# A nanobody against MntR, swap by swap

The surface this nanobody covered on MntR, a bacterial transcriptional regulator, was mostly helical, with a short strand and some loops alongside. It mixed acidic and basic side chains with exposed leucines and a tyrosine. Every structure and binding outcome here was predicted by computer, and none was measured in the lab.

Target sequence: MTIRESAEMYLETILVLSEKGAVRAIDIARAMNFSRPSVSVTVHNLEREHYLSISEDSTIKLEPKGLEIAERIYERHKVLSQLLESIGVSKETAAEDACKIEHDISEETFNCIKKAIKKSGLTAKAAPKASAKAKTTSTKKSK

Starting nanobody: DVQLQASGGGSVQAGGSLRLSCVASQNLKPNGIVGWYRQVPGSQRERVALILGINTYYAGSVEGRFTISRDNAKNSIYLQMNNLKPEDSAVYYCRAFENPFYWGQGTQVTVSS

This is the structural model for those sequences.
């Protein structure tokens, strides 16, 4: 895994944590199960490269450069999770496996996955639950 | 699955204003990530504005002129666009990160000089 992939994991984690409120290094360490010193080093490096800023009260905020990356990876996470659920994977396992996949696939592969999901009418039927009205029409005739 | 539908587009003279609305099909997460994007034919979609928790973000080209807001009671997201320029002409989309692959049809904004 490249330094870029590690940075992507941090930036995505910060984006997700930001939904809950202010983010500090301890929140990242807890979320990623990493040591406080290791997280501190990485966060400082990301600040130096302008992916994020750290205010005087130690609150971490994504900068535009970091937000672009975090948003892209977060989209991959949600799309891959939904794809996996749609083929029968449990919600928890789909999220875990999406995390393993989202950094390692090409943009070409991801774009084809998005097209396939869109083509299936997926947002209402992404999960198998919506397929109850699938073409089989059930022998009991729809009423 | 939440789906968002954008509306409020139209034609306006340069310097004018428009307010875009985006209504969700079901309750949005109150602090969920939401945003507005735009696309000119032949280009990639670009982020215009985003709400991320307590923070808001704007593309440099629209900062000071556009304002994103949300009304959780109405499951709606808004984009107030002031001092519009011809380069703001695009199809505008709203998006919630809880269903990030749904873009809908968008709403066309056309700014004449």
């Amino acid at each position: 895994m490249t330094i870029r992939e590690s940075a992507e994991m941090y930036l995505e984690t910060i984006l997700v944590l930001s939904e809950k409120g202010a983010v500090r290094a301890i929140d990242i360490a807890r979320a990623m199960n990493f040591s406080r010193p290791s997280v501190s080093v990485t966060v400082h490096n990301l600040e130096r490269e302008h992916y994020l800023s750290i205010s005087e009260d130690s609150t971490i905020k994504l900068e535009p450069k970091g937000l672009e990356i975090a948003e892209r990876i977060y989209e991959r996470h949600k799309v891959l999770s939904q794809l996996l659920e749609s083929i029968g994977v449990s919600k928890e396992t789909a999220a875990e496996d999406a995390c393993k996949i989202e950094h390692d696939i090409s943009e070409e592969t991801f774009n084809c996955i998005k097209k396939a999901i869109k083509k299936s009418g997926l947002t209402a039927k992404a999960a198998p639950k919506a397929s109850a009205k699938a073409k089989t029409t059930s022998t009991k005739k729809s009423k | 699955d939440v789906q968002l539908q954008a509306s409020g587009g139209g034609s306006v003279q340069a310097g004018g204003s428009l307010r875009l609305s985006c209504v969700a099909s079901q309750n949005l997460k109150p602090n969920g990530i939401v945003g507005w994007y735009r696309q000119v034919p032949g280009s990639q979609r670009e982020r215009v504005a985003l709400i991320l928790g307590i923070n808001t973000y704007y593309a440099g080209s629209v900062e000071g002129r556009f304002t994103i807001s949300r009304d959780n009671a109405k499951n709606s997201i808004y984009l107030q666009m002031n001092n519009l320029k011809p380069e703001d002409s695009a199809v505008y989309y709203c998006r919630a990160f809880e269903n990030p692959f749904y873009w809908g049809q968008g709403t066309q904004v056309t700014v004449s000089s």

Residues are numbered sequentially along each chain, with no antibody numbering scheme. At the start, the binder's CDR1 lay by the target's L15 and E19, and CDR2 reached L15, S18, K61, L62 and L67. CDR3 ran along the target helix from E71 to Q82, while framework residues touched L67 and E71. A script chose the swaps, making each in the best design so far.

1. Benchmarked against the starting nanobody, the L50→S mutant ranked higher for predicted binding. This CDR2 leucine had rested against the target's L67, whereas the serine made no lasting contact. Elsewhere, the binder's K29 formed a salt bridge with the target's E19, and the binder's N31 settled against that same glutamate. The smaller side chain may have let the loops seat better. The swap was kept.

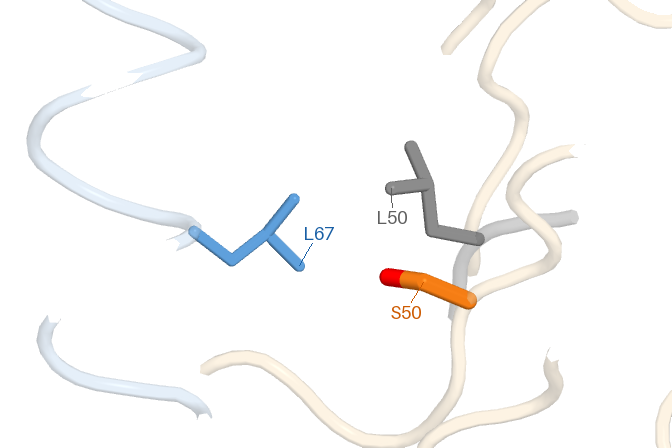
L50→S beside the target's L67, with the old side chain in gray, the new one in orange and target residues in blue. In every panel, a dashed line is a polar contact in that particular model; a bond that most other predictions lack is treated as absent in the text.

2. Binding was modelled for G32→T, and the swap hurt it. The CDR1 glycine had only grazed the target's E19, and with threonine the complex could not be placed reliably. Glycine allows backbone shapes and close approaches that other residues resist, and this loop may have needed one of those. G32 stayed.

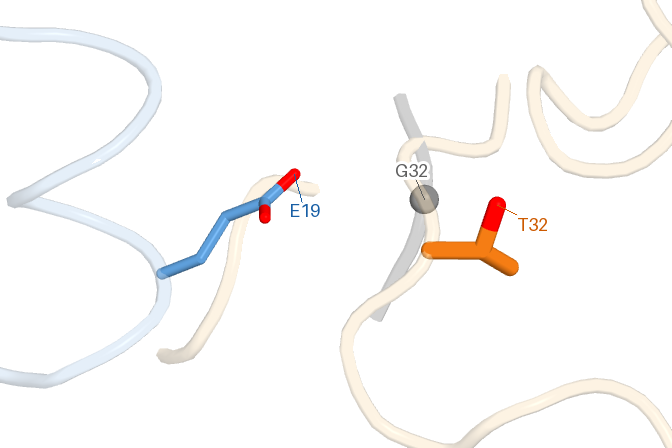
G32→T with the target's E19.

3. Given E98→L, the mutant was expected to far surpass the best design so far in binding. Neither side chain at this CDR3 position held a steady contact with the target. Elsewhere, the binder's I33 and R47 came to rest on the target's L67, and the binder's R95 paired with E71 instead of E75. The contacts did not explain so large a gain, though shedding a negative charge may have suited a glutamate-rich surface. The leucine was carried forward.

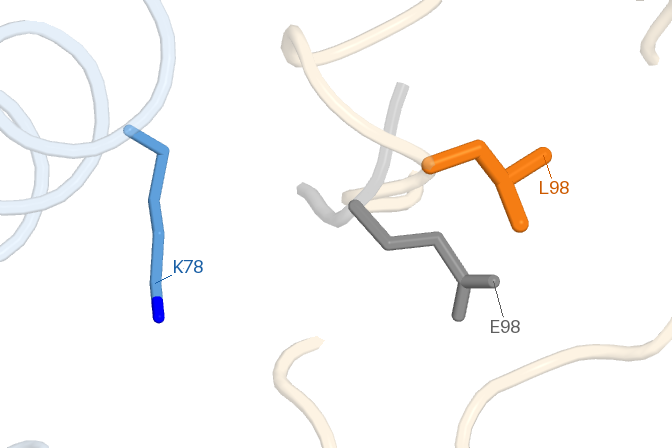
E98→L with the target's K78.

4. Set against the best design so far, N55→Y ranked far lower for predicted binding. The CDR2 asparagine had leaned on the target's K61, but the tyrosine mutant found no dependable docking position. A large ring may not have fitted there, and the swap was dropped.

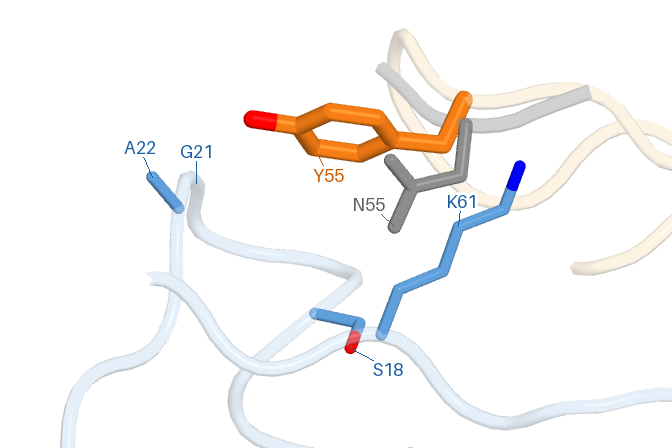
N55→Y, overlaid on the earlier design's pose, with the target's S18, G21, A22 and K61.

5. Binding was computed for P100→L, which made little difference either way. The CDR3 proline had touched the target's E75 and K114, while leucine touched E75, V79 and K118. The binder's K29 also gained a hydrogen bond to the target's Y74. One set of contacts seemed about as good as the other, and proline stayed.

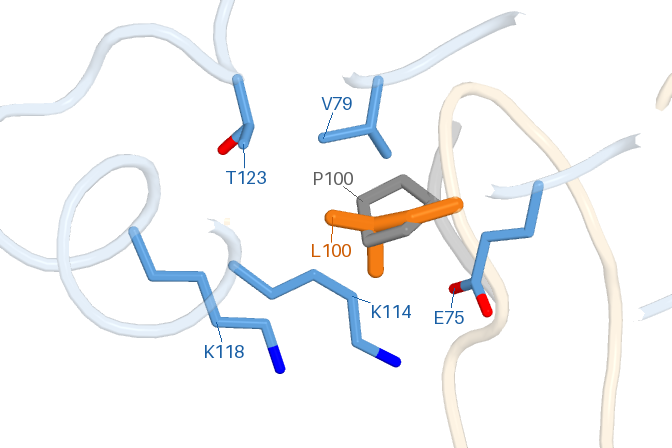
P100→L with the target's E75, V79, K114, K118 and T123.

6. With N31→K and I54→P together, the mutant was expected to bind better than the best design so far. In CDR1, K31 lay against the target's E19 as the asparagine had, and the binder's K29 now nestled there too. In CDR2, the contact at position 54 moved from the target's A22 to G21. Extra positive charge could suit the glutamate, and proline could steady the loop, but neither swap was tested alone. Both were kept.

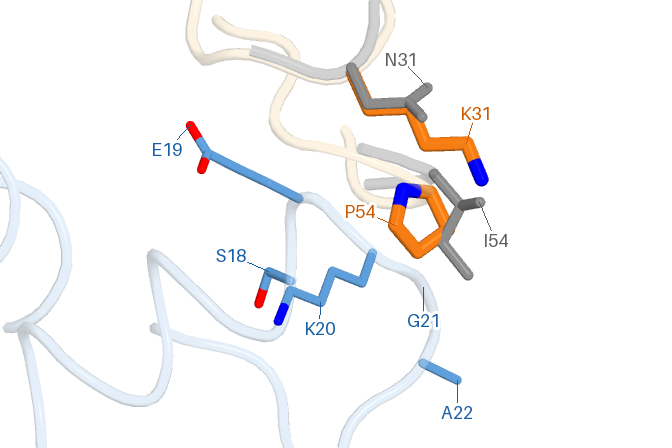
I54→P and N31→K with the target's S18, E19, K20, G21 and A22.

7. Compared with the best design so far, the mutant carrying I33→F and F101→W ranked far lower for predicted binding. I33 in CDR1 had sat on the target's L67. F101 in CDR3 had covered the target's E71 and E75, with a backbone hydrogen bond to the latter. With both enlarged, no reliable pose emerged. Crowding was a plausible cause, but either swap could have been responsible, and both were dropped.

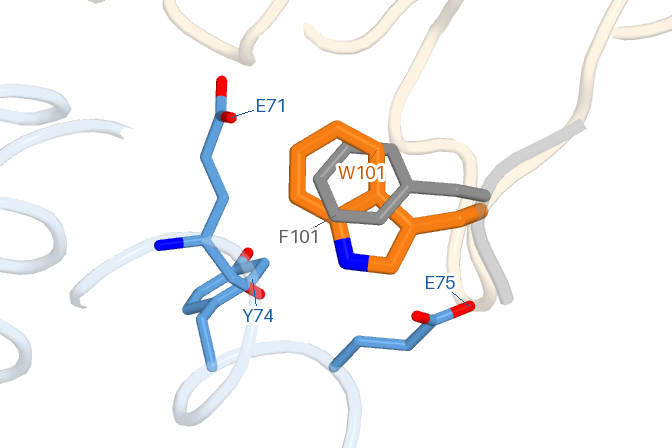
F101→W, overlaid on the earlier design's pose, with the target's E71, Y74 and E75.

8. Binding was modelled for G32→R, and it suffered badly. Where glycine had just brushed the target's E19, arginine hydrogen-bonded to Y74 but came close to the like charge of K78. The binder's K29 lost its hold on E19, salt bridge included. Repulsion may have contributed, but uncharged threonine had also set the design back, suggesting a need for glycine itself. G32 stayed.

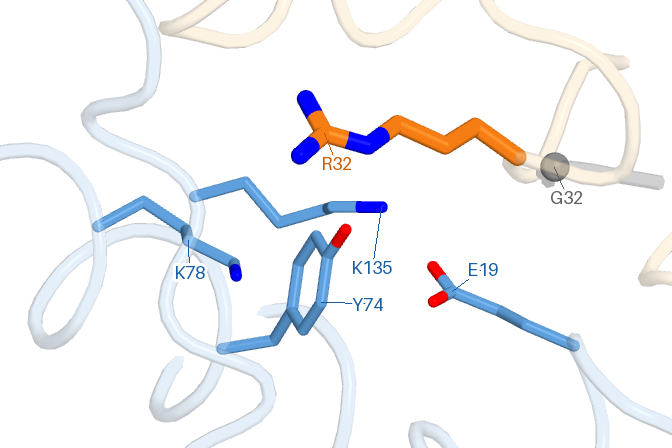
G32→R with the target's E19, Y74, K78 and K135.

9. Given G53→K, the mutant was expected to fall far short of the best design so far in binding. The CDR2 glycine had skimmed the target's S18, and lysine only skimmed S18 and E19. The binder's K29 and K31 both came away from E19, and new contacts elsewhere, including a salt bridge from the binder's R47 to the target's E68, evidently did not compensate. The loop may have had little tolerance for a side chain here, and the swap was discarded.

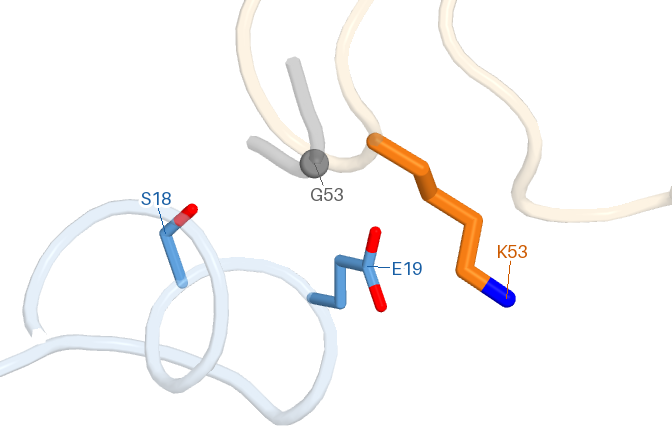
G53→K with the target's S18 and E19.

10. Benchmarked against the best design so far, F97→L ranked far lower for predicted binding. The CDR3 phenylalanine had spanned the target's Y74, E75 and K78, while leucine reached only Y74. The nanobody shifted, making some new polar contacts but losing others, including the salt bridge from its R95 to the target's E71. The broad ring probably helped set the binder's position, and it stayed.

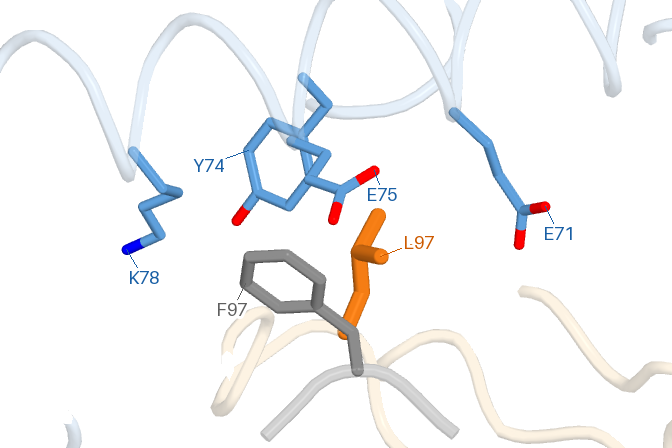
F97→L with the target's E71, Y74, E75 and K78.

11. Binding was computed for L52→E, which hurt it severely. The CDR2 leucine had been tucked against the target's L15 and S18, and the glutamate mutant had no trustworthy pose. Burying a charge against leucine, close to the acidic E19, was likely costly. L52 was retained.

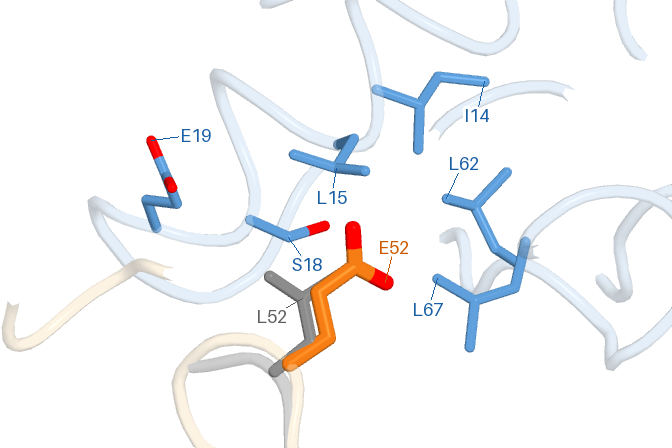
L52→E, overlaid on the earlier design's pose, with the target's I14, L15, S18, E19, L62 and L67.

12. With G53→A, the mutant was expected to bind far less well than the best design so far. Alanine grazed the target's S18 just as glycine had, so the contacts offered no explanation. Since both a methyl group and a lysine were costly, CDR2 may have depended on glycine's backbone freedom. G53 stayed.

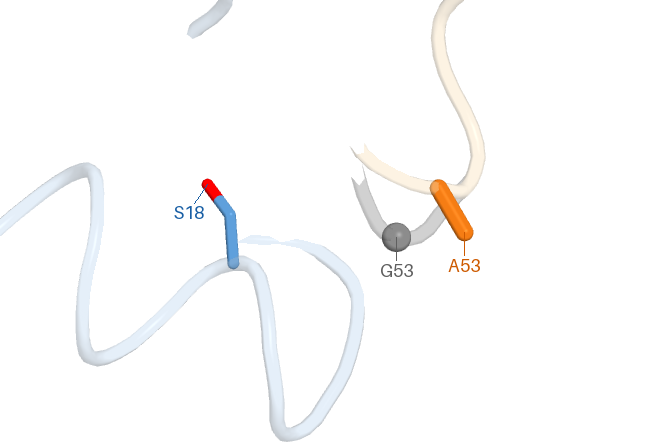
G53→A with the target's S18.

13. Next to the best design so far, K29→T ranked lower for predicted binding. The CDR1 lysine had lain along the target's E19 and formed a salt bridge with it, but threonine kept no steady contact. The binder's K31 also left E19, and its I33 moved from the target's L67 to L15 and Y74. The charge pair seemed to help hold CDR1 in place, and the swap was dropped.

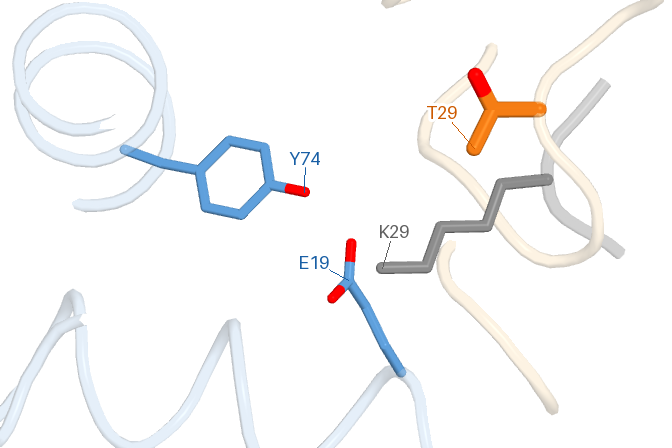
K29→T with the target's E19 and Y74.

14. Binding was modelled for N55→D with F97→D, and the pair hurt it. The binder's D55 still touched the target's K61. D97 traded the ring's broad contact for a salt bridge to the target's K78, while sitting near the like-charged E19. The binder's K29 also came close to K78, another pairing of like charges. The new bridge may have partly offset the missing ring, but the two swaps could not be judged separately. Neither was kept.

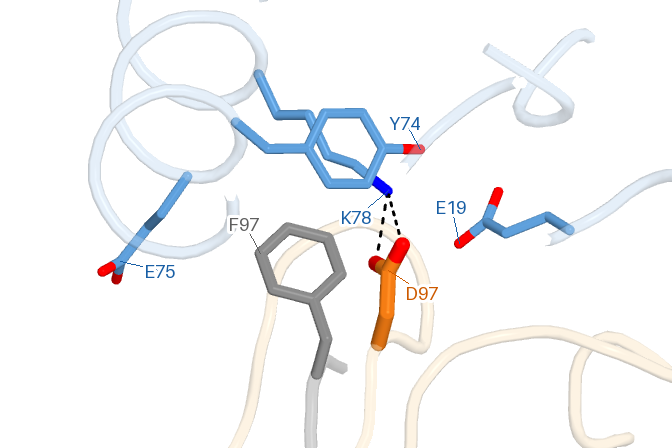
F97→D with the target's E19, Y74, E75 and K78.

15. Given F101→I, the mutant was expected to trail the best design so far by a wide margin in binding. Isoleucine still touched the target's E75, but lost the contact with E71 and the backbone hydrogen bond. The binder's F97, N99 and P100 also let go of the target's K78, Q82 and K114, respectively. Phenylalanine's particular shape appeared to support much of CDR3, and it stayed.

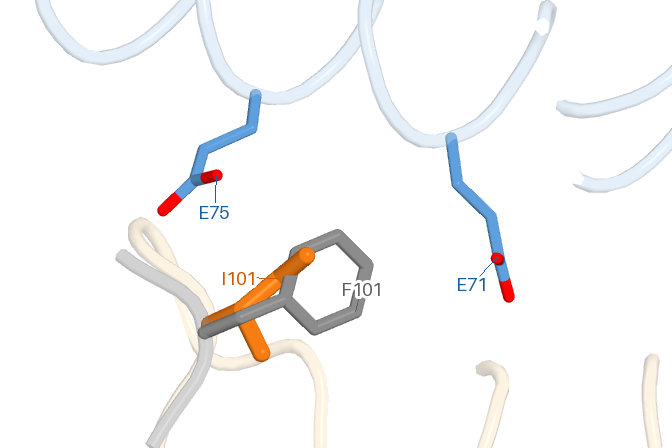
F101→I with the target's E71 and E75.

16. Against the best design so far, K29→S ranked lower for predicted binding. Like threonine, serine was short and uncharged, and it gave up lysine's contacts with the target's E19. The binder's Y57 also lost its hydrogen bond to the backbone of the target's L62. The swap was discarded.

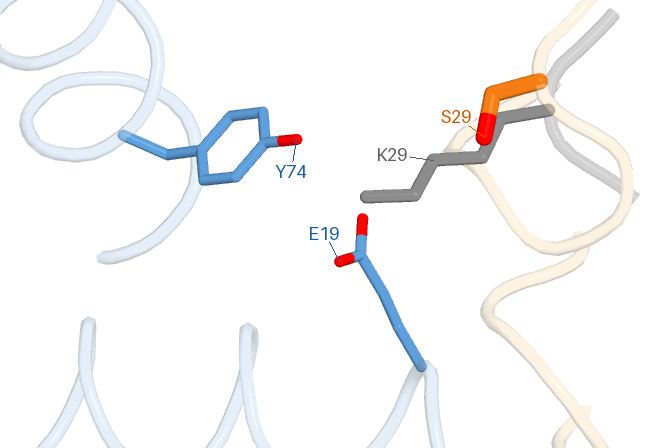
K29→S with the target's E19 and Y74.

17. Binding was computed for K29→P, which weakened it. Proline made no lasting target contact, the binder's I33 slid off the target's L67, and the hydrogen bond from the binder's Y57 was lost again. All three replacements for K29 removed the salt bridge to the target's E19, making that the likeliest shared cause. Lysine stayed.

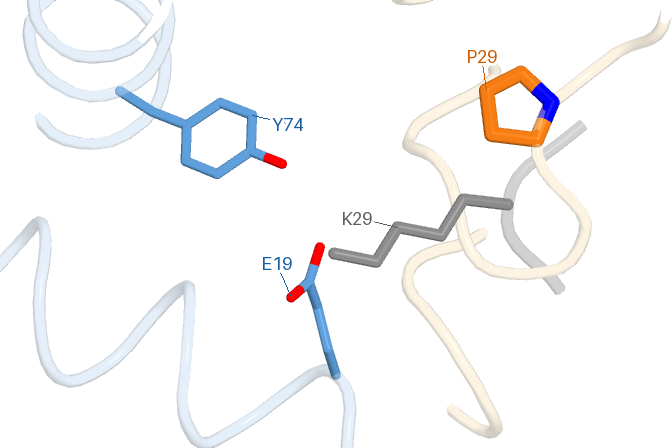
K29→P with the target's E19 and Y74.

The best design overall was mutant 6, carrying N31→K, L50→S, I54→P and E98→L. It was predicted to bind far better than the starting nanobody, with a confidently modelled interface.

Final nanobody: DVQLQASGGGSVQAGGSLRLSCVASQNLKPKGIVGWYRQVPGSQRERVASILGPNTYYAGSVEGRFTISRDNAKNSIYLQMNNLKPEDSAVYYCRAFLNPFYWGQGTQVTVSS

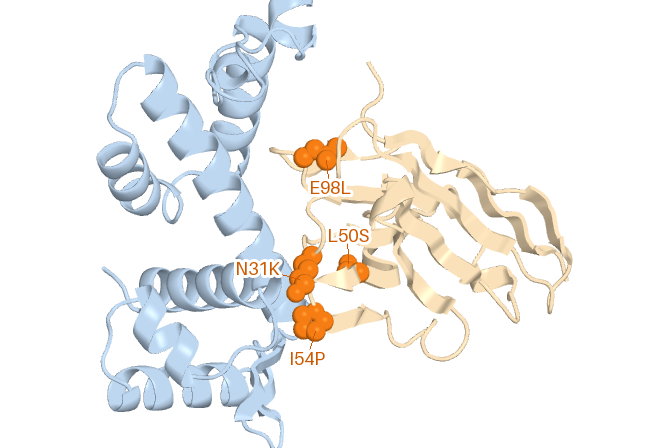
The whole final complex, with the target in pale blue, the binder in pale orange and the side chains that differ from the start as orange spheres.

So what did MntR want from a binder? The predictions favored phenylalanines at binder positions 97 and 101, lying along the target helix from E71 to K78, a nonpolar L52 against the target's L15 and S18, and a lysine at 29 to pair with the target's E19. The final interface also used the binder's R47 and R95 against E71, I33 against L67, and Y57 along the K61–L62 strand, though none of these was swapped alone. Serine at 50 and leucine at 98 were favored despite making no steady contact, as were K31 and P54 as a pair, while position 100 took proline or leucine about equally well.

The predictions argued against replacing the binder's glycines at 32 and 53, putting an acid at 52 or a bulky ring at 55, using short neutral residues at 29, or trading either CDR3 phenylalanine for an aliphatic side chain.